# Substitutions in a minibinder against a bacterial thermonuclease family protein

A helical tyrosine, flanked by a glutamine and a nearby tryptophan, marked the site on the target, a bacterial thermonuclease family protein. The starting binder had 72 residues and three helices. All structures and binding changes came from computational prediction, and none was measured.

Target sequence: MNVPVLSYLLVLGLLGACSSGASQSGEGSVIEGTAVVVDGDGVEIDGRKIRLFGIDAPETGQYCERDDGVRWRCGQYSTVELDRLAGGRRLSCEVKDVDPYDRPVAVCRAGDRDIAAEQVRGGWAVAYRRYSERYIELEDEARRARRGVWQGSFEKPWDWRRRMREN

Starting binder sequence: MTAEEIYERVREDGEPPSPLDLILMNLALMQKDEEAAAKGGSESEKRAREKRREFFMKMIRENVREIREELQ

Structure prediction before any mutation:
């Protein structure tokens, strides 16, 4: 009675104590490091891709259109903007979710600045309303001010990806 | 025109960036990275800067190609 129960609890306690360092893996953990920006809503840290929580940006091959019909490379500009905010800088990314392919989905900060919030505020990403309300107000502000992609028309990034897959 | 002037024009005036504007902005980002590289860093940081350079060059080549196609 004493040996099986007490020994088992002590082993579990020691394993639980080892998990104190696991604050950097899974939900609630923090991933830190120098960022490589690869598109308007994604970064790499130490070769691991991290998706920015709650937003979706135009793809790097995506064009937008002004009201006068002028096409422009809004996906490349969205990438440049995120690079201006975060590229080559140390980020602190708080993991909020992990996708089915084990990629962290995180809120990333350069200093105190939430870089996804800045992308949405500037009109360089849309709020992904189905998954979070976090950035909806910033998107509404950008849309009302006609910032970035809101200056004209554009396919939502998920629709653009679907169309490119079918072609 | 400097990269900062291009950024302000796009933000304030709503003018779409041209392929030349994007080339200049990417070149400015590469220059900033080269200045940071002079300070050294970990192997992970050096690897990150190399990947960033590859992305900047890829975007530059795409815009150069677009300009050349416009001239044909």
């Amino acid at each position: 009675m004493n040996v099986p129960v007490l020994s088992y609890l002590l082993v579990l306690g020691l394993l639980g104590a080892c998990s104190s360092g696991a604050s950097q893996s899974g939900e609630g953990s923090v991933i830190e490091g120098t960022a490589v920006v690869v598109d308007g809503d994604g970064v790499e840290i130490d070769g691991r891709k991290i998706r920015l929580f709650g937003i979706d940006a135009p793809e790097t091959g995506q064009y937008c259109e002004r009201d006068d019909g002028v096409r422009w490379r809004c996906g490349q500009y969205s990438t440049v903007e995120l690079d201006r905010l975060a590229g080559g800088r140390r980020l602190s990314c708080e993991v909020k979710d992990v996708d089915p392919y084990d990629r962290p989905v995180a809120v990333c900060r350069a200093g105190d600045r939430d870089i996804a919030a800045e992308q949405v505020r500037g009109g360089w990403a849309v709020a992904y309303r189905r998954y979070s309300e976090r950035y909806i107000e910033l998107e509404d502000e950008a849309r009302r001010a006609r910032r970035g992609v809101w200056q004209g028309s554009f396919e939502k990034p998920w629709d653009w990806r679907r169309r490119m897959r079918e072609n | 025109m400097t990269a900062e002037e291009i950024y302000e024009r796009v933000r304030e005036d709503g003018e779409p960036p041209s392929p030349l504007d994007l080339i200049l902005m990417n070149l400015a980002l590469m220059q900033k990275d080269e200045e940071a590289a002079a300070k050294g860093g970990s192997e992970s940081e050096k690897r990150a800067r190399e990947k960033r350079r590859e992305f900047f060059m890829k975007m530059i080549r795409e815009n150069v190609r677009e300009i050349r196609e416009e001239l044909q």

Each candidate was compared with the baseline, the best design up to that point. All substitutions were in the binder.

## Candidate 1

In E15->Y/L22->F/N63->Q, the original loop residue E15 had grazed target R66, L22 had rested against target R73, Q76 and Y77, and N63 had hydrogen-bonded to target Q76. The prediction was that this binder may well bind far less avidly. No reliable pose emerged. Phenylalanine might have crowded the leucine's site, but its effect was not isolated.

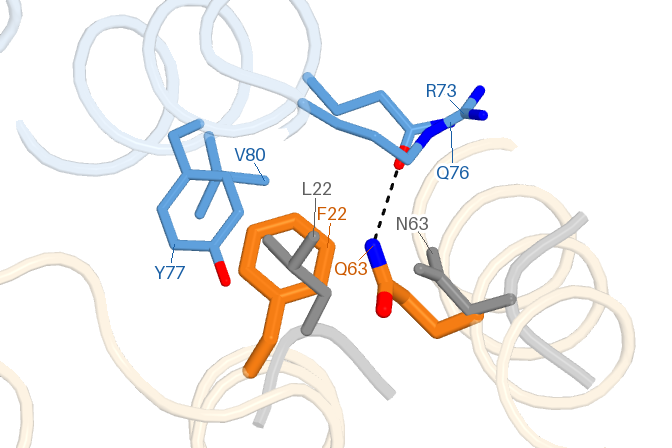
L22->F/N63->Q near target R73, Q76, Y77 and V80, with old side chains gray, new ones orange and target residues blue. Throughout, dashed lines are the polar contacts of just the one model drawn; the description keeps to bonds found in a majority of the models.

## Candidate 2

The next change was E15->A/P16->E/A48->S. Binder P16 had lain against target R66 and W72, while E15 brushed target R66 and A48 brushed target T34 and V36. The predicted outcome for binding was a steep decline. The binder could not be placed with confidence, possibly because losing proline loosened the loop.

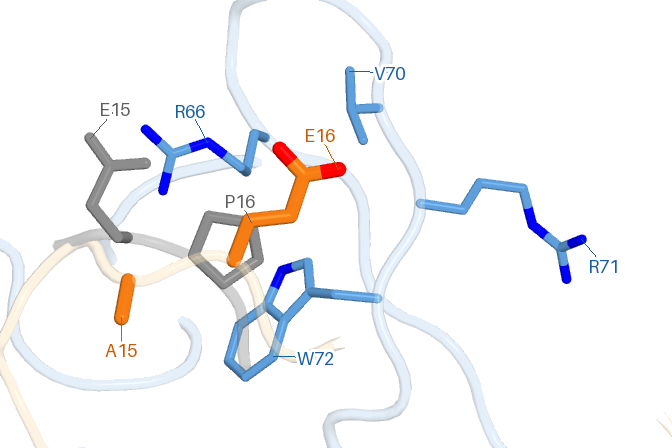
P16->E/E15->A near target R66, V70, R71 and W72.

## Candidate 3

Binding was assessed for Y7->I/E45->D/F56->W. Binder Y7 had contacted target E81 and hydrogen-bonded to R84, E45 had skimmed target T34, and F56 had met target D83. The variant was predicted to bind far more weakly than the baseline.

Binder D45 gained a hydrogen bond to target T34, but I7 kept only packing against target R84. Binder W56 still met target D83, whereas L29 no longer did, suggesting that the larger ring displaced its neighbor.

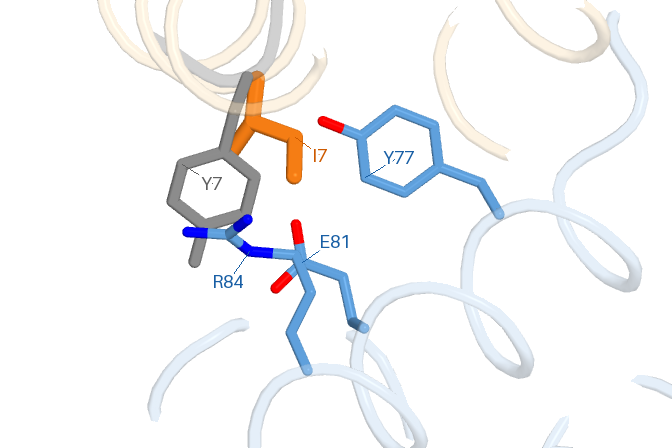
Y7->I near target Y77, E81 and R84.

## Candidate 4

Y7->R/F56->L/E66->P again replaced binder Y7, beside target E81 and R84, and F56, beside target D83. Binder E66 had formed a hydrogen bond with target Y63 and a salt bridge with R73. Predicted recognition of the target was better, and this became the baseline.

The new side chains hardly explained the gain: L56 and P66 made no lasting contact, and R7 lay against the like-charged target R84. Elsewhere, binder L29 reached target V80 and binder K32 formed a salt bridge with target D83, which may have compensated.

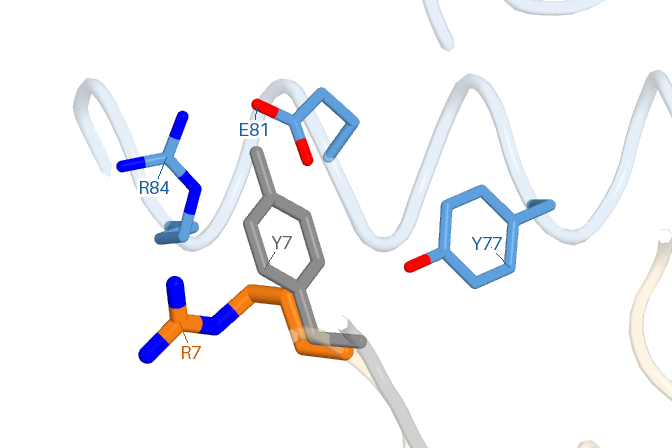
Y7->R near target Y77, E81 and R84.

## Candidate 5

D13->N/P19->N/D21->I altered two loop residues and one in helix 2, none in steady contact with the target. If these were adopted, the baseline was expected to be by far the better binder. No dependable pose was found. The old contacts offered no explanation, although the substitutions might have disturbed the start of helix 2.

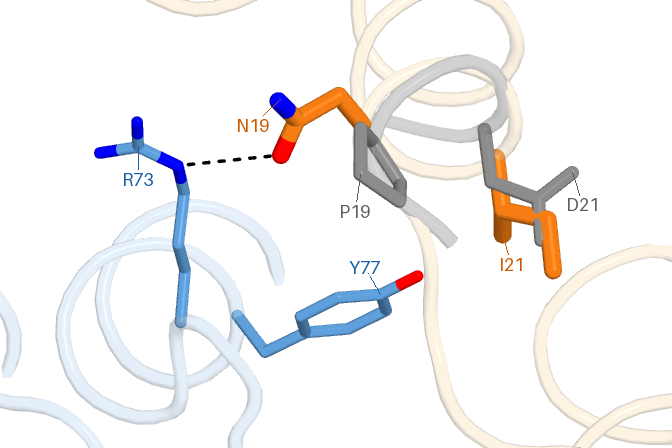
P19->N/D21->I near target R73 and Y77.

## Candidate 6

Before R7->L/L56->R/M59->L, binder R7 adjoined target R84, L56 had no stable partner, and M59 lay against target Q76. In the model, the new binder bound about as avidly as before, so the baseline was retained.

The pose shifted. Binder L7 settled against target V80 and E81, and L59 kept target Q76. Binder R56 and E4 formed salt bridges with target D83 and R84, respectively. These gains were perhaps offset by binder K32 losing target D83 and binder L29 losing target V80.

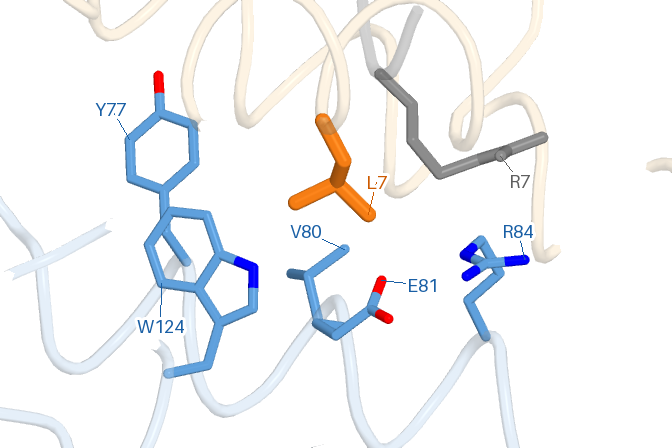
R7->L near target Y77, V80, E81, R84 and W124.

## Candidate 7

The binder was changed by R7->Q/A48->R/E62->G. Its R7 had touched target R84, A48 had sat against target V36, and E62 had made polar bonds to target R73 and Q76. The computed result was a sharp decline in binding, with no trustworthy pose. Glycine removed a bonding side chain and could have weakened helix 3, while arginine may have been too large for alanine's place.

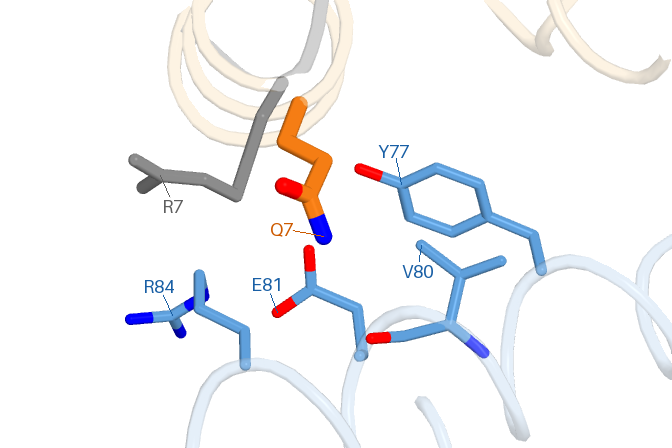
R7->Q near target Y77, V80, E81 and R84.

## Candidate 8

D13->N/S18->N/P66->E was assessed next; none of the three outgoing residues had held a consistent target contact. The variant was predicted to bind more strongly and became the baseline.

Restored binder E66 lay against target Y63, hydrogen-bonded to it and regained the salt bridge with target R73. Neither asparagine engaged the target steadily. The glutamate was therefore the likeliest contributor, though it was not tested alone.

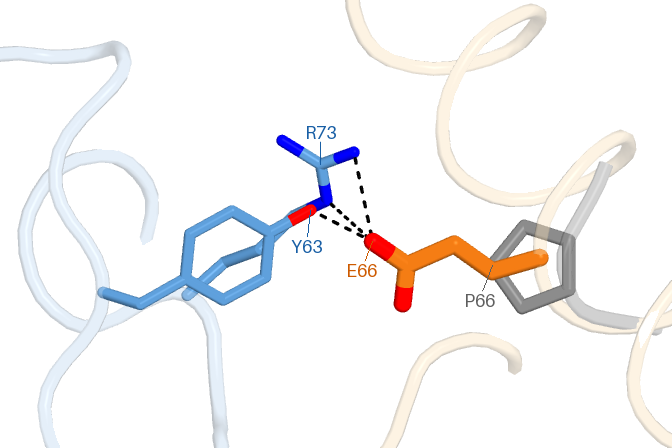
P66->E near target Y63 and R73.

## Candidate 9

R7->L/F55->K/L56->R replaced binder R7, which contacted target R84, F55, which contacted target T60, and L56, which had no regular partner. Modelled recognition was better, and all three substitutions were carried forward.

In a shifted pose, binder L7 spanned target V80, E81 and R84, and K55 met target V36. Salt bridges joined binder R56 to target D83 and binder E4 to target R84. Complementary charges plausibly helped. However, candidate 6 had shared L7 and R56 without a predicted gain, so the other substitutions or the changed baseline probably mattered too.

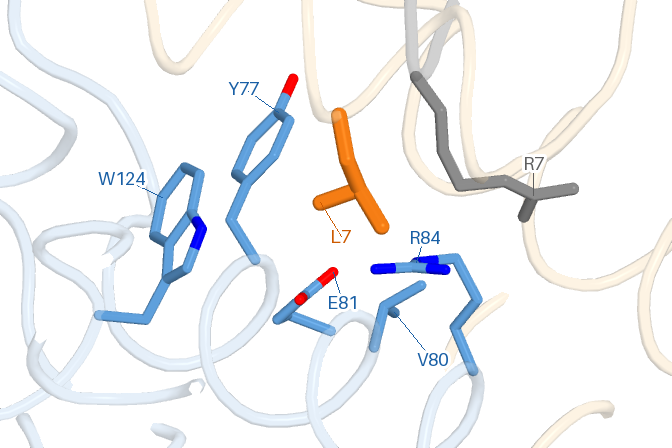
R7->L near target Y77, V80, E81, R84 and W124.

## Candidate 10

L22->Q/E45->H/E66->K removed the leucine nestled against target R73, Q76 and Y77, a glutamate grazing target T34, and the glutamate bonded to target Y63 and R73. With these in place, the baseline was expected to remain much the better binder. The pose was unresolved. Glutamine probably suited the leucine's site poorly, and lysine could have repelled target R73.

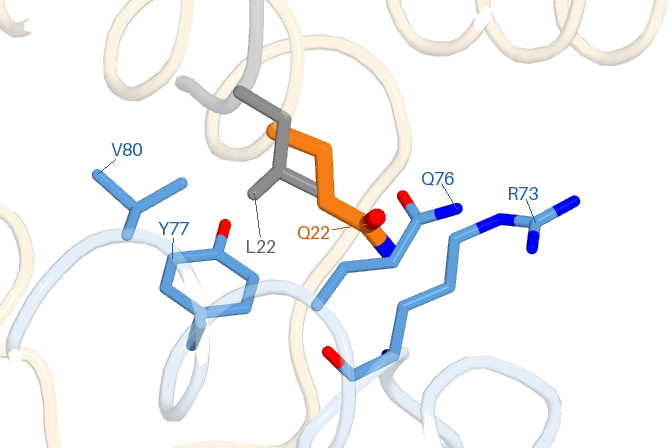
L22->Q, laid onto the earlier design's pose, near target R73, Q76, Y77 and V80.

## Candidate 11

In G14->R/L22->R/M25->Q, the backbone of binder G14 had hydrogen-bonded to target R66. Binder L22 had covered target R73, Q76 and Y77, and M25 had covered target Y77 and V80. By prediction, this variant may well bind much less avidly. It had no convincing pose, plausibly because polar side chains replaced the hydrophobic cover over target Y77 and brought positive charge toward target arginines.

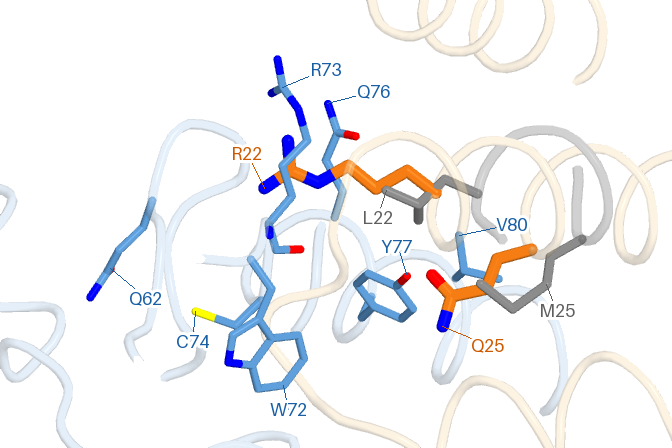
L22->R/M25->Q, laid onto the earlier design's pose, near target Q62, W72, R73, C74, Q76, Y77 and V80.

## Candidate 12

Another change was V10->N/L22->R/N63->Q. Binder V10 had contacted target W72 and Y77, with a backbone hydrogen bond to Q151. Binder L22 had adjoined target R73, Q76 and Y77, and N63 had bonded to target Q76. The predicted outcome was a large decline in binding, again without a reliable pose. Every replacement of L22 had ended this way, suggesting a need for leucine's size and hydrophobicity, although other substitutions always accompanied it.

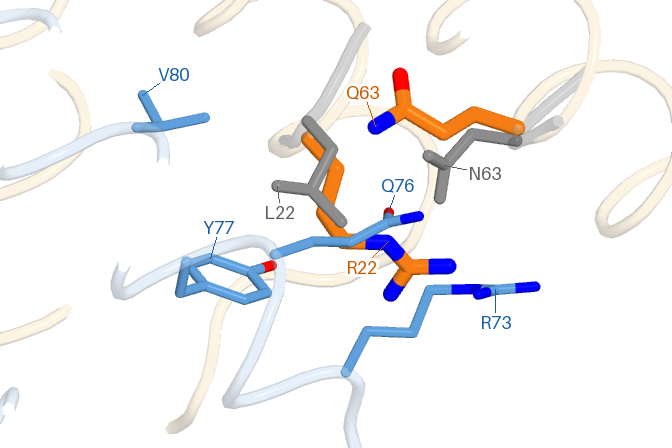
L22->R/N63->Q, laid onto the earlier design's pose, near target R73, Q76, Y77 and V80.

## Candidate 13

Binding was evaluated for D21->S/M59->Y/E66->Y. Binder D21 had by now hydrogen-bonded to target Y77, M59 had lain across target Q76, T79 and V80, and E66 had bonded to target Y63 and R73. The variant was computed to bind far less strongly.

Binder Y59 kept methionine's partners, but S21 only brushed target Y77 and Y66 only brushed target R73. The salt bridge from binder E4 to target R84 also disappeared. The combined loss of polar bonds was a likely cause.

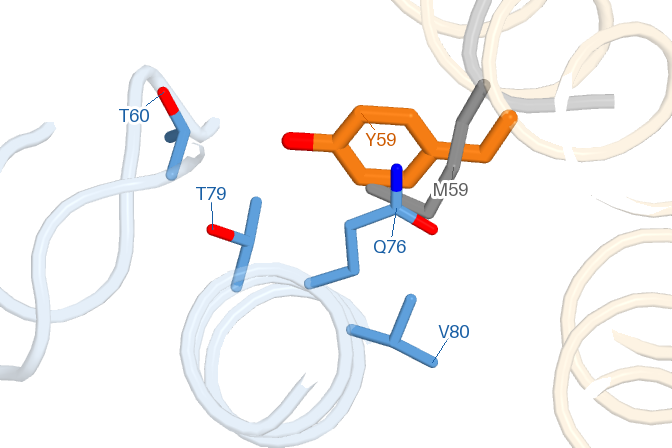
M59->Y near target T60, Q76, T79 and V80.

## Candidate 14

P16->M/D21->E/A48->E replaced binder P16, then lightly touching target R66 and D68, D21, bonded to target Y77, and A48, just reaching target V36. Predicted recognition was much poorer.

Binder M16 contacted target R66, W72 and Q151, but binder V10 lost W72, Y77 and Q151, suggesting that methionine intruded on its space. Binder E21 lacked aspartate's hydrogen bond, and E48 approached the like-charged target D46.

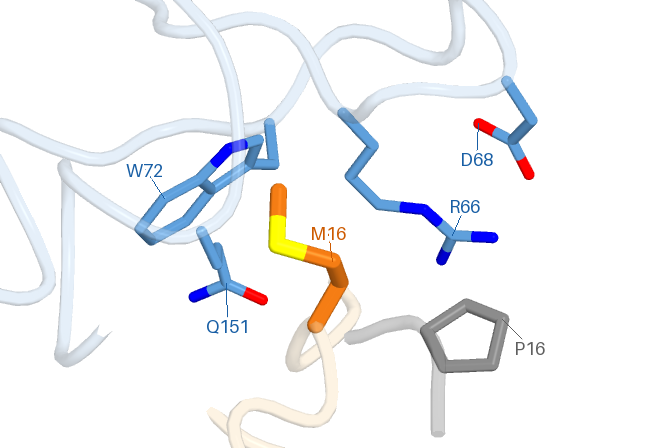
P16->M near target R66, D68, W72 and Q151.

## Candidate 15

Before L7->K/M25->Y/N26->I, binder L7 lay on target V80, E81 and R84, M25 lay on target Y77 and V80, and N26 skimmed target V80. If these went ahead, the baseline was expected to outperform the variant by a wide margin.

Binder Y25 hydrogen-bonded to target E81 and R84 but left Y77, and I26 met target V80. Binder K7 gave up leucine's packing and sat near the positive target R84, while binder V10 lost target W72 and Q151. The new bonds apparently did not repay the disturbance to helix 1.

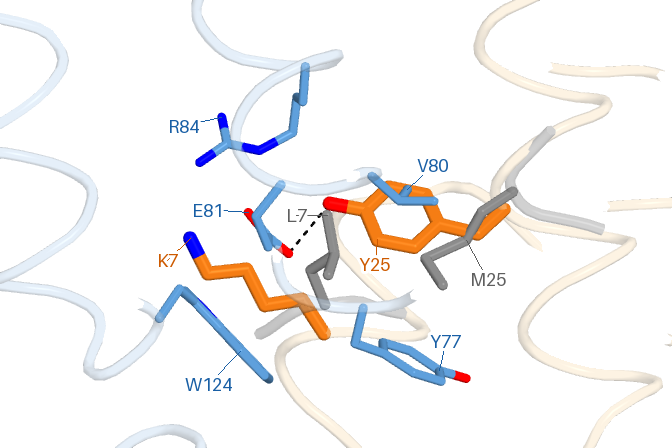
M25->Y/L7->K near target Y77, V80, E81, R84 and W124.

## Candidate 16

L7->K/P16->Q/N18->W replaced the leucine on target V80, E81 and R84, the proline grazing target R66 and D68, and the asparagine grazing target Y77. The model indicated that this binder may well bind less avidly.

Binder W18 reached target Y63, W72, R73 and Y77 and hydrogen-bonded to the backbone of R71. However, binder K7 and Q16 had no steady partners, and binder E4 lost target R84. A loosened helix 1 probably outweighed the tryptophan's contacts.

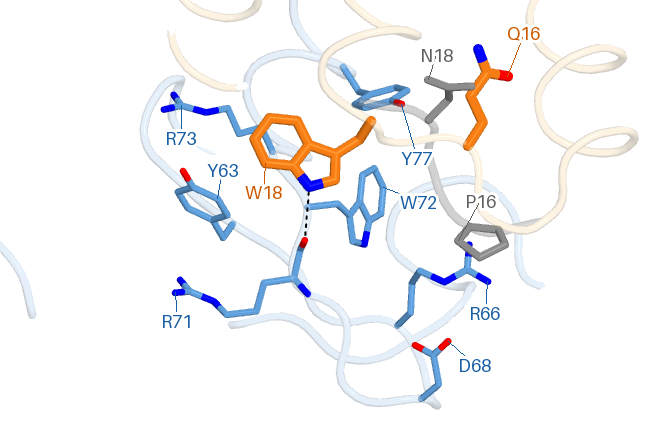
N18->W/P16->Q near target Y63, R66, D68, R71, W72, R73 and Y77.

## The best design and what the predictions favored

Candidate 9 was the best design, with a confidently modelled interface and far better predicted binding than the start. Its net substitutions were Y7->L/D13->N/S18->N/F55->K/F56->R.

Final binder sequence: MTAEEILERVRENGEPPNPLDLILMNLALMQKDEEAAAKGGSESEKRAREKRREKRMKMIRENVREIREELQ

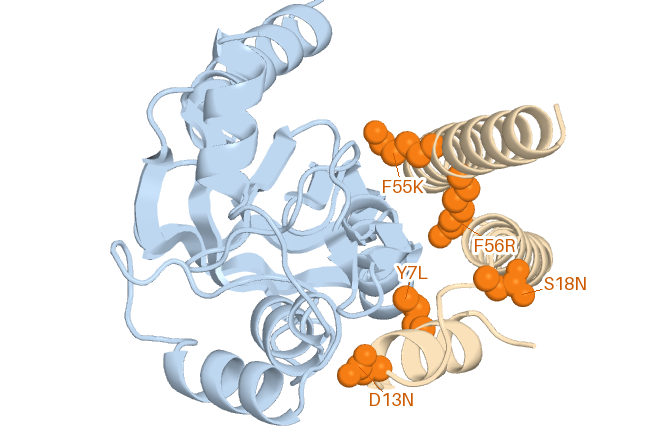
The whole final complex, with the target pale blue, the binder pale orange and side chains that differ from the start as orange spheres.

The predictions favored nonpolar side chains of moderate size over target W72, Q76, Y77 and V80, supplied by binder L7, V10, P17, L22, M25 and M59. Around them, they favored matched charges: binder E4 with target R84, K51 with target E44, R56 with target D83, and E66 with target R73. Binder D21 supplied a hydrogen bond to target Y77, and binder E62 and N63 did so to target Q76.

They disfavored candidates that replaced binder L22, P16 or D21, put lysine at position 7, or put large side chains at position 48. Added aromatic contacts did not pay when helix 1 lost its own. Because substitutions always came in threes, these preferences remained inferences about individual positions.